# Fitting an antibody to a ribosomal eL8-family protein

How can an antibody cover nonpolar side chains when charged groups lie right beside them? Burying a greasy surface is favorable, but stripping water from a charge is costly unless a partner replaces it. This site poses that problem, mixing valine, proline and isoleucine with lysine, aspartate and histidine. The target is a ribosomal protein eL8/eL30/eS12/Gadd45 domain-containing protein from Lactobacillales.

Target sequence: MVIDQTQKLMNLIGLAMRAGKIITGEELVLKALIAGKLKLVFIASDAGSATTKKLNDKTTYYHVPIHDQLSTEQLTKAIGRPRKIIGINDAGFAKGMVKLM

Starting antibody Fv: VH: QVQLVESGGGVVRPGRSLRLSCAASGFDLGLFGMNWVRQAPGKGLEWVAYISPSGRDIYYRDSVKGRFTISRDDSKNTLYLQMNSLRTEDTAVYYCARDQQFWYSDGSYIRFLLVWGLGTTVTVSS VL: DIVMTQSPLSLSVTPGEPASISCRSSQSLLDSRGKNLLDWYLQKPGHSPQLLIYLVSNRASGVPDRFSGSGSGTEYTLKISRVEAEDVGVYYCMQGLDDTYTFGQGTKLEIK

This is the structural model for those sequences.
């Protein structure tokens, strides 16, 4: 992902959060993923290895793409609260985000 | 319930064209990178072409570059391969295959072919 | 292109016996994050290929634990601890490091 597009991605994540299209936190993201409600997952680039492996395995199993280019600090800034893991439950937002990657 | 189904294969003479389609169901095509992989009769797997989710990155194997065009129409959830100037060595079963993609902070990503279609047969013979 | 070389190209195994397939790459498959981008696929007779193992050692969903993968850099191995009749088919390694995927030649596994 090019640097000039990172801020655009963070802005779009913020818009999705305001629109109610984001699930936050490991437990809720995993539940939504298993339920087939997620289109895209973000995991912080600085998340722990065990957490990262769990999310990679689950997203692979449930056919959902995962993105790890944003730090915890960047995700926090984008959604307005500290989170290492978020899920996008709207196809339109997810496709728009993928185009910025 | 994810599925890929190819169509458009057939028997043609060298120099002719075919267009292959790959219909996706159970997932949004626009979220994933897509590939074509072929297998000549009695031979191994050979990657043919890739298109990124955004459509900005497109790669071909050298032997098809300039003759084949990979494309996607995400509104129809369909991947295409336009094959022009076909040669006998293009005879194969053609599979579409979907990446599972993980993006890294340095712009690299992990790709492996998680979902495969059933294949469609292209025969190029005189 | 990264060349992938499998060995052996064919093997015949008595049921219940182990099998080992090696895959060598012309350059290291280690990416910038320390991951070796090597996958294994199985194509059973008359079927499409299916993912067997991703990122060297991770079994795909539904793959029995008698399958294991190992290796790093330029050398990788797929092992089957006890071959069963359902394991017949052609095994392919594949590198995912560069812009083009490259498969090994395939290793045909048969029951003796």
């Amino acid at each position: 992902m090019v640097i000039d597009q990172t801020q655009k991605l963070m802005n779009l994540i913020g818009l999705a959060m305001r629109a109610g299209k984001i699930i936050t936190g490991e437990e809720l993201v995993l539940k939504a993923l298993i339920a087939g409600k997620l289109k895209l997952v973000f995991i912080a680039s600085d998340a722990g290895s065990a957490t990262t492996k769990k999310l990679n395995d689950k997203t692979t199993y449930y056919h959902v793409p995962i993105h790890d280019q944003l730090s915890t600090e960047q995700l926090t800034k984008a959604i307005g609260r500290p989170r290492k893991i978020i899920g996008i439950n709207d196809a339109g937002f997810a496709k728009g985000m993928v185009k910025l990657m | 319930q994810v599925q890929l189904v190819e169509s458009g294969g057939g028997v043609v003479r060298p120099g002719r064209s075919l267009r292959l389609s790959c219909a996706a169901s159970g997932f949004d095509l626009g979220l994933f990178g897509m590939n074509w992989v072929r297998q000549a009769p009695g031979k191994g797997l050979e990657w043919v072409a890739y298109i990124s989710p955004s459509g900005r990155d497109i790669y071909y194997r050298d032997s098809v570059k300039g003759r084949f065009t990979i494309s996607r129409d995400d509104s129809k959830n369909t991947l295409y391969l336009q094959m022009n100037s076909l040669r006998t060595e293009d005879t194969a079963v053609y599979y579409c295959a979907r990446d599972q993609q993980f993006w890294y902070s340095d712009g690299s990503y992990i790709r492996f072919l998680l979902v495969w279609g059933l294949g469609t047969t292209v025969t190029v013979s005189s | 292109d990264i060349v992938m070389t499998q060995s052996p190209l064919s093997l015949s195994v008595t049921p219940g016996e182990p099998a080992s397939i090696s895959c060598r790459s012309s350059q290291s498959l280690l990416d910038s994050r320390g991951k070796n981008l090597l996958d294994w696929y199985l194509q059973k007779p008359g079927h499409s290929p299916q993912l067997l193992i991703y990122l060297v050692s991770n079994r795909a969903s539904g793959v029995p634990d008698r399958f294991s993968g190992s290796g790093s850099g330029t050398e990788y191995t797929l092992k089957i601890s006890r071959v069963e009749a359902e394991d017949v088919g052609v095994y392919y390694c594949m590198q995912g490091l560069d812009d083009t995927y490259t498969f090994g030649q395939g290793t045909k596994l048969e029951i003796k």

The structures are computed, so every effect on binding is a prediction rather than a measurement. Antibody residues are labelled heavy or light, and numbering is sequential along each chain. Each variant is built on and compared with the baseline, the best design so far.

## 1. Heavy Asp106→Ser

Heavy Asp106, in CDR-H3, has no stable contact with the target. Does replacing it with serine matter?

Prediction: The modelled interface improves, and this variant becomes the baseline. Ser106 only grazes target Gln69. Heavy Trp103 gains packing against target Val98, while heavy Tyr104 loses its backbone hydrogen bond to target Asp68. The benefit may come from removing a negative charge from a loop that passes near Asp68.

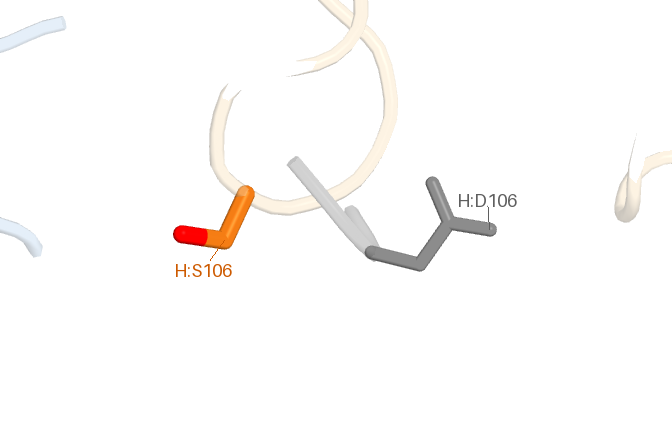
Heavy Asp106→Ser, with the old binder laid onto the new pose, shows the old side chain in gray and the new in orange, while target residues, blue in close-ups, are too distant to be drawn. Dashes in these pictures mark polar contacts in a single prediction; a bond that most other predictions lack is treated as absent in the text.

## 2. Heavy Leu31→Met and Tyr104→Leu

Heavy Leu31, in CDR-H1, rests against target Lys39, Ala94 and Lys95. Heavy Tyr104, in CDR-H3, lies against target Gln69 and hydrogen-bonds to it through the backbone. What follows when they become methionine and leucine?

Prediction: The variant ranks worse, and the baseline stays. Met31 keeps Ala94 and Lys95 but trades Lys39 for target Pro65 and Val98. Leu104 retains the backbone bond without the packing, and heavy Trp103 leaves Val98. The lost packing may outweigh the gains, but neither mutation can be blamed separately.

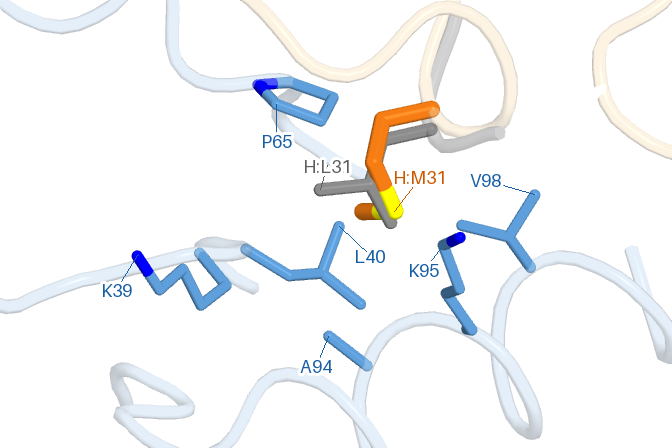
Heavy Leu31→Met is shown with target Lys39, Leu40, Pro65, Ala94, Lys95 and Val98.

## 3. Heavy Leu31→Asp

Heavy Leu31 touches target Ala94 and the positively charged Lys39 and Lys95. How does a negatively charged aspartate fare here?

Prediction: Predicted binding is far weaker, and the mutation is dropped. The complex has no reliable pose from which to read contacts. Leucine probably covers alanine and the hydrocarbon stems of the lysines, where a carboxylate would lose water without necessarily reaching their charged tips.

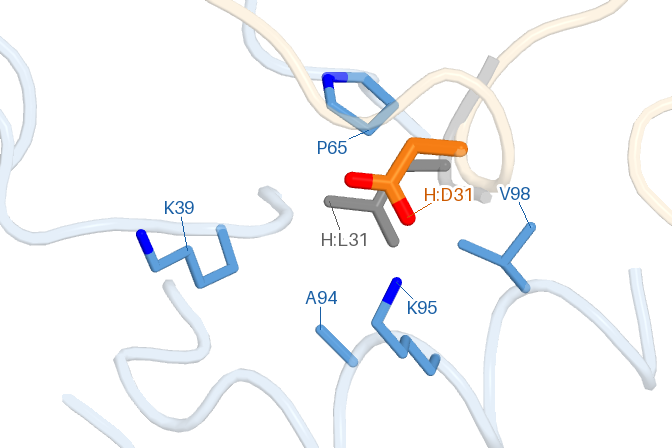
Heavy Leu31→Asp is shown with target Lys39, Pro65, Ala94, Lys95 and Val98.

## 4. Heavy Phe32→Ser and Arg56→Gln

Heavy Phe32, in CDR-H1, sits against target His63 and Pro65. Heavy Arg56, in CDR-H2, hydrogen-bonds to the backbone of target Lys99 and Met101. What do smaller, neutral polar residues do?

Prediction: The variant is inferior by the score and is set aside. Ser32 makes no lasting contact, and Gln56 merely brushes Lys99. Heavy Ser54 gains contact with Lys99, while heavy Arg98 shifts its hydrogen bond to the backbone of His63. Lost aromatic packing, the lost Arg56 bonds or both could be responsible.

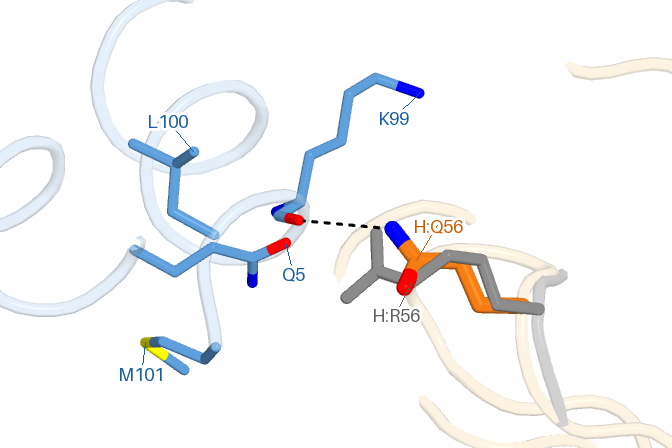
Heavy Arg56→Gln is shown with target Gln5, Lys99, Leu100 and Met101.

## 5. Heavy Ser108→Asp and Phe112→Asn

In CDR-H3, heavy Ser108 has no regular target partner, while heavy Phe112 leans on target Thr60. What happens with aspartate and asparagine in their places?

Prediction: The modelled interface deteriorates sharply, so the baseline stands. No dependable pose emerges. Removing the ring may cost packing or support for the loop, and the added charge may also be unfavorable, but the effects cannot be separated.

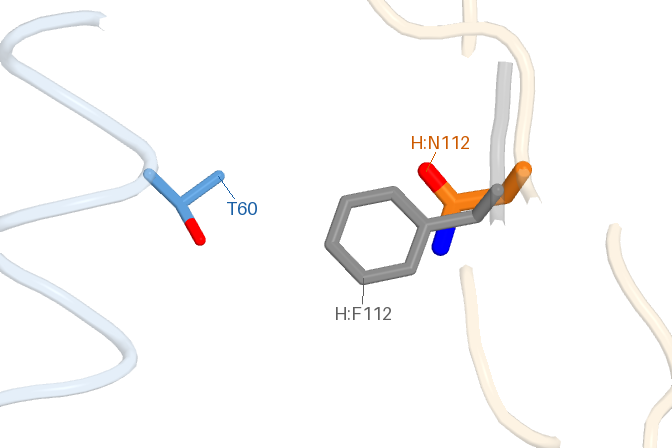
Heavy Phe112→Asn is shown with target Thr60.

## 6. Heavy Tyr104→Asp and light Tyr54→Leu

Heavy Tyr104 contacts target Gln69. Light Tyr54, a framework residue, hydrogen-bonds to target Asp57 and rests on target Thr60. How does exchanging both tyrosines affect the design?

Prediction: It ranks far worse, and neither mutation is kept. The pose is uncertain. Leucine cannot supply the hydrogen bond to Asp57, and Asp104 might repel target Asp68, so either change could contribute.

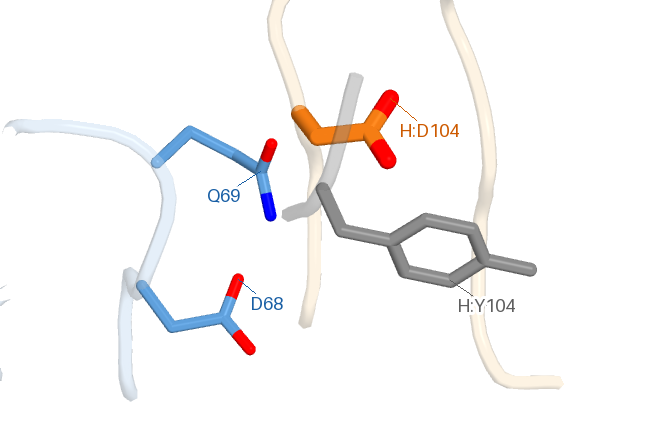
Heavy Tyr104→Asp is shown with target Asp68 and Gln69.

## 7. Heavy Leu31→Asp and light Tyr54→Asn

Heavy Leu31 meets target Lys39, Ala94 and Lys95, and light Tyr54 meets target Asp57 and Thr60. What comes of pairing aspartate at the first position with asparagine at the second?

Prediction: Predicted binding is much weaker, and the baseline holds. The antibody cannot be placed with confidence. Since Leu31→Asp alone produces a large loss, this says little about asparagine.

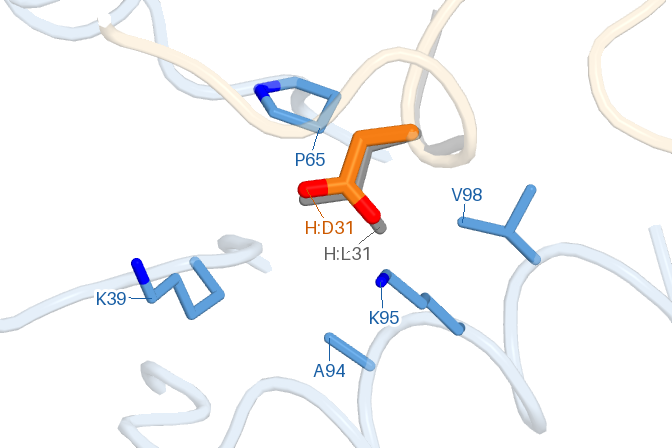
Heavy Leu31→Asp, with the variant laid onto the earlier design's pose, is shown with target Lys39, Pro65, Ala94, Lys95 and Val98.

## 8. Heavy Phe32→Leu and light Tyr54→Met

Heavy Phe32 covers target His63 and Pro65, while light Tyr54 engages target Asp57 and Thr60. What happens when nonpolar side chains without rings replace them?

Prediction: The variant is far inferior by the score and is discarded. Its pose is too uncertain to describe. Hydrophobic character alone seems insufficient at one or both positions, where ring shape or the tyrosine hydroxyl may matter.

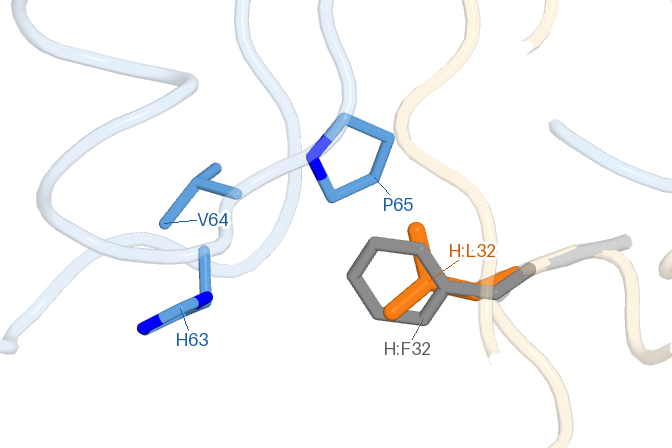
Heavy Phe32→Leu is shown with target His63, Val64 and Pro65.

## 9. Heavy Ser52→Asn and Ser105→Gly

Heavy Ser52, in CDR-H2, lacks a consistent target contact, and heavy Ser105, in CDR-H3, just reaches target Gln69. What is the effect of enlarging one and shrinking the other?

Prediction: The variant ranks about the same, and the baseline is retained. Neither new residue holds a target contact, and heavy Trp103 loses its packing against target Val98. Both serines appear peripheral.

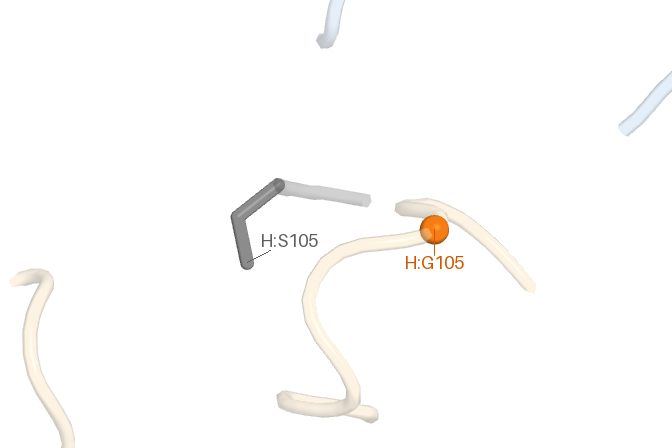
Heavy Ser105→Gly is shown with the old binder laid onto the new pose and no target residue near enough to draw.

## 10. Heavy Ser106→Gly

Heavy Ser106 skims target Gln69. What does removing its side chain do?

Prediction: Predicted binding is essentially unchanged, so serine stays. Gly106 has no persistent contact. This suggests that the earlier gain here comes from losing aspartate rather than adding a hydroxyl.

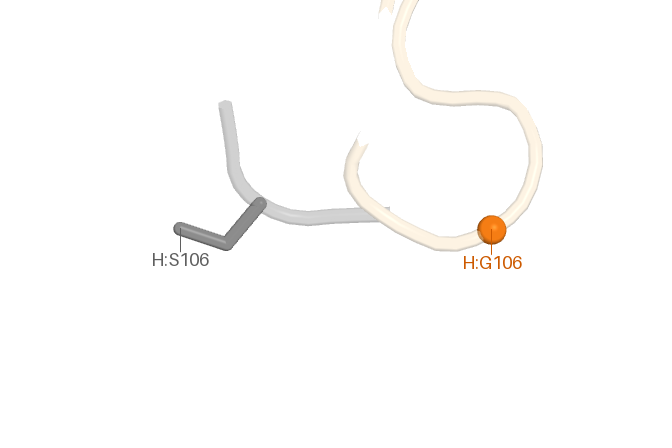
Heavy Ser106→Gly is shown with the old binder laid onto the new pose and no target residue within drawing range.

## 11. Heavy Asp28→Asn

In the baseline, heavy Asp28 of CDR-H1 lies against target Lys95 and forms a salt bridge with it. How does its neutral counterpart compare?

Prediction: The two are about level by the score, and aspartate remains. Asn28 keeps the packing without the salt bridge. Heavy Leu31 gains target Val98, while light Arg33 loses its salt bridge to target Asp68. The charge at position 28 seems dispensable, perhaps because water screens it.

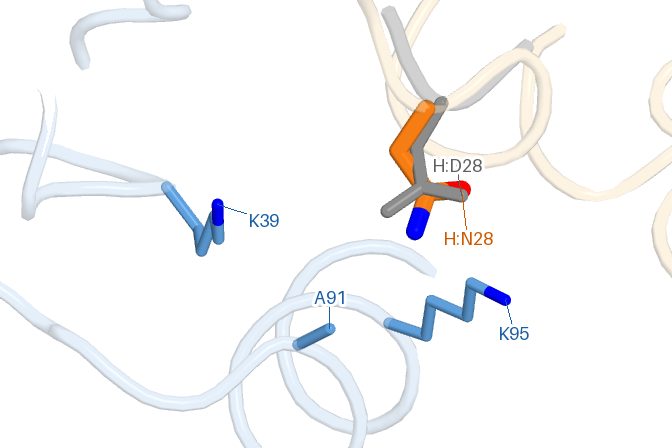
Heavy Asp28→Asn is shown with target Lys39, Ala91 and Lys95.

## 12. Heavy Tyr104→Arg and Ser105→Asn

Heavy Tyr104 meets target Gln69 through packing and a backbone hydrogen bond, and heavy Ser105 brushes the same residue. How do arginine and asparagine fare?

Prediction: Predicted binding is stronger, and both mutations join the baseline. Arg104 only grazes Gln69, Asn105 lightly touches target Val2 and Gln69, and heavy Phe32 loses its packing against target His63. These contacts do not explain the gain. Longer-range attraction between arginine and target Asp68 is possible, but neither mutation is tested alone.

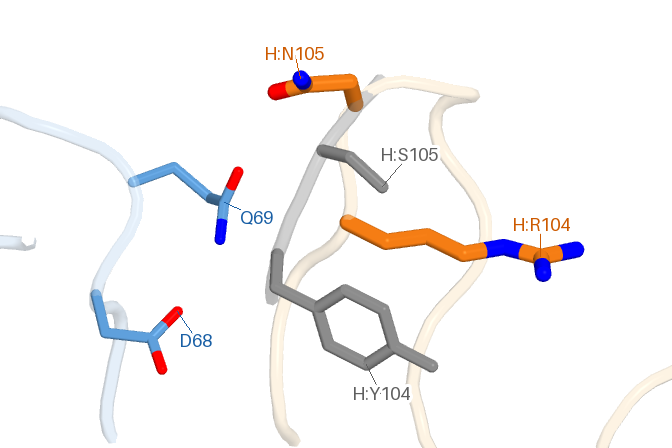
Heavy Tyr104→Arg and Ser105→Asn are shown with target Asp68 and Gln69.

## 13. Heavy Phe102→Met

Heavy Phe102, in CDR-H3, presses against target Asn56 and Ile66. What changes with a flexible methionine?

Prediction: The ranking hardly moves, and phenylalanine is kept. Met102 holds Asn56 but loses Ile66, which heavy Trp103 picks up. The neighbor may compensate for the missing ring.

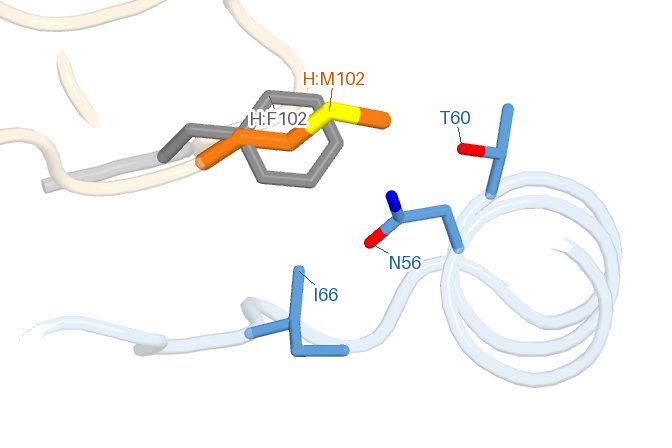
Heavy Phe102→Met is shown with target Asn56, Thr60 and Ile66.

## 14. Heavy Leu31→Asp and light Ser61→Glu

Heavy Leu31 contacts target Lys39, Ala94 and Lys95, while light Ser61, in CDR-L2, sits against target Tyr61. What if both become acidic?

Prediction: The modelled interface deteriorates greatly, leaving the baseline in place. There is no trustworthy pose. Asp31 could account for the loss, so the effect of Glu61 remains unknown.

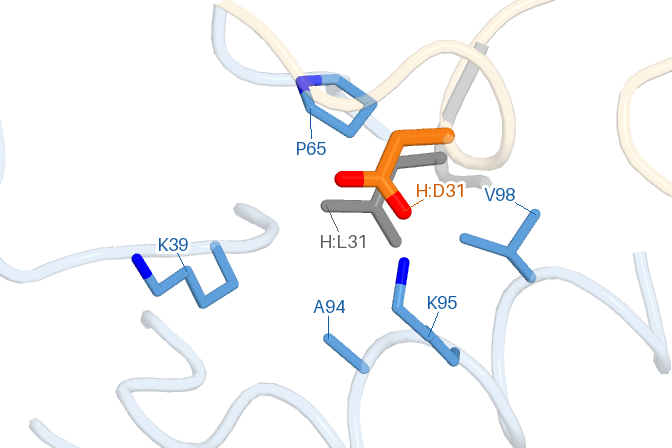
Heavy Leu31→Asp is shown among target Lys39, Pro65, Ala94, Lys95 and Val98.

## 15. Heavy Gln101→Gly and Trp103→Leu

In CDR-H3, heavy Gln101 forms a backbone-to-backbone hydrogen bond with target Ile66, and heavy Trp103 rests on target His67 and Met101. What results from making both smaller?

Prediction: The variant ranks far better and becomes the baseline. Gly101 preserves the backbone bond. Leu103 keeps His67 and Met101, adds packing against target Pro65 and Ile66, and forms its own backbone bond with Ile66.

Elsewhere, heavy Leu31 trades target Lys39 for Val98, and heavy Phe32 gains target His63 and Val64. Heavy Pro53 leaves Val98, and heavy Gln100 loses its bond to the Val64 backbone. A less bulky loop may settle more closely along the target's backbone, although the credit belongs to the pair.

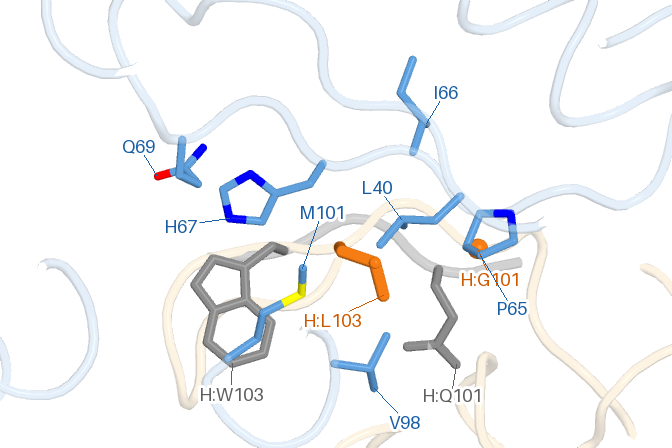
Heavy Trp103→Leu and Gln101→Gly are shown with target Leu40, Pro65, Ile66, His67, Gln69, Val98 and Met101.

## What this target wants from a binder

The best design is variant 15, which ranks far better than the start and has a confidently modelled interface. It carries heavy Gln101→Gly, Trp103→Leu, Tyr104→Arg, Ser105→Asn and Asp106→Ser.

Final sequence: VH: QVQLVESGGGVVRPGRSLRLSCAASGFDLGLFGMNWVRQAPGKGLEWVAYISPSGRDIYYRDSVKGRFTISRDDSKNTLYLQMNSLRTEDTAVYYCARDQGFLRNSGSYIRFLLVWGLGTTVTVSS VL: DIVMTQSPLSLSVTPGEPASISCRSSQSLLDSRGKNLLDWYLQKPGHSPQLLIYLVSNRASGVPDRFSGSGSGTEYTLKISRVEAEDVGVYYCMQGLDDTYTFGQGTKLEIK

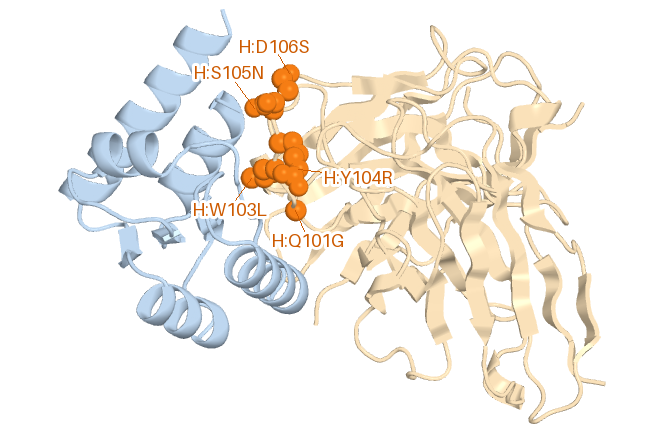
The whole final complex shows the target in pale blue and the binder in pale orange, with side chains that differ from the start as orange spheres.

The predictions favor a CDR-H3 that pairs its backbone with target Ile66, using heavy Gly101 and Leu103 together. Heavy position 102 accepts phenylalanine or methionine, at least beside Trp103. Heavy Arg104 and Asn105 are favored as a pair, with Asn105 hydrogen-bonding to target Gln69 in the final model. Heavy position 106 suits a small, neutral residue.

Around this loop, the models favor nonpolar heavy Leu31 against target Pro65, Ala94, Lys95 and Val98. They also support keeping aromatic heavy Phe32 over target His63 to Pro65, light Tyr54 bonded to target Asp57, heavy Arg56 bonded to the target's C-terminal backbone, and the ring of heavy Phe112. The evidence for these last four comes only from paired mutations.

The clearest thing to avoid is aspartate at heavy position 31, despite the nearby lysines. Acidic residues at heavy positions 104 to 108 also deserve caution, though only position 106 isolates that effect. Overall, the predictions favor close nonpolar packing and backbone hydrogen bonds over added negative charge.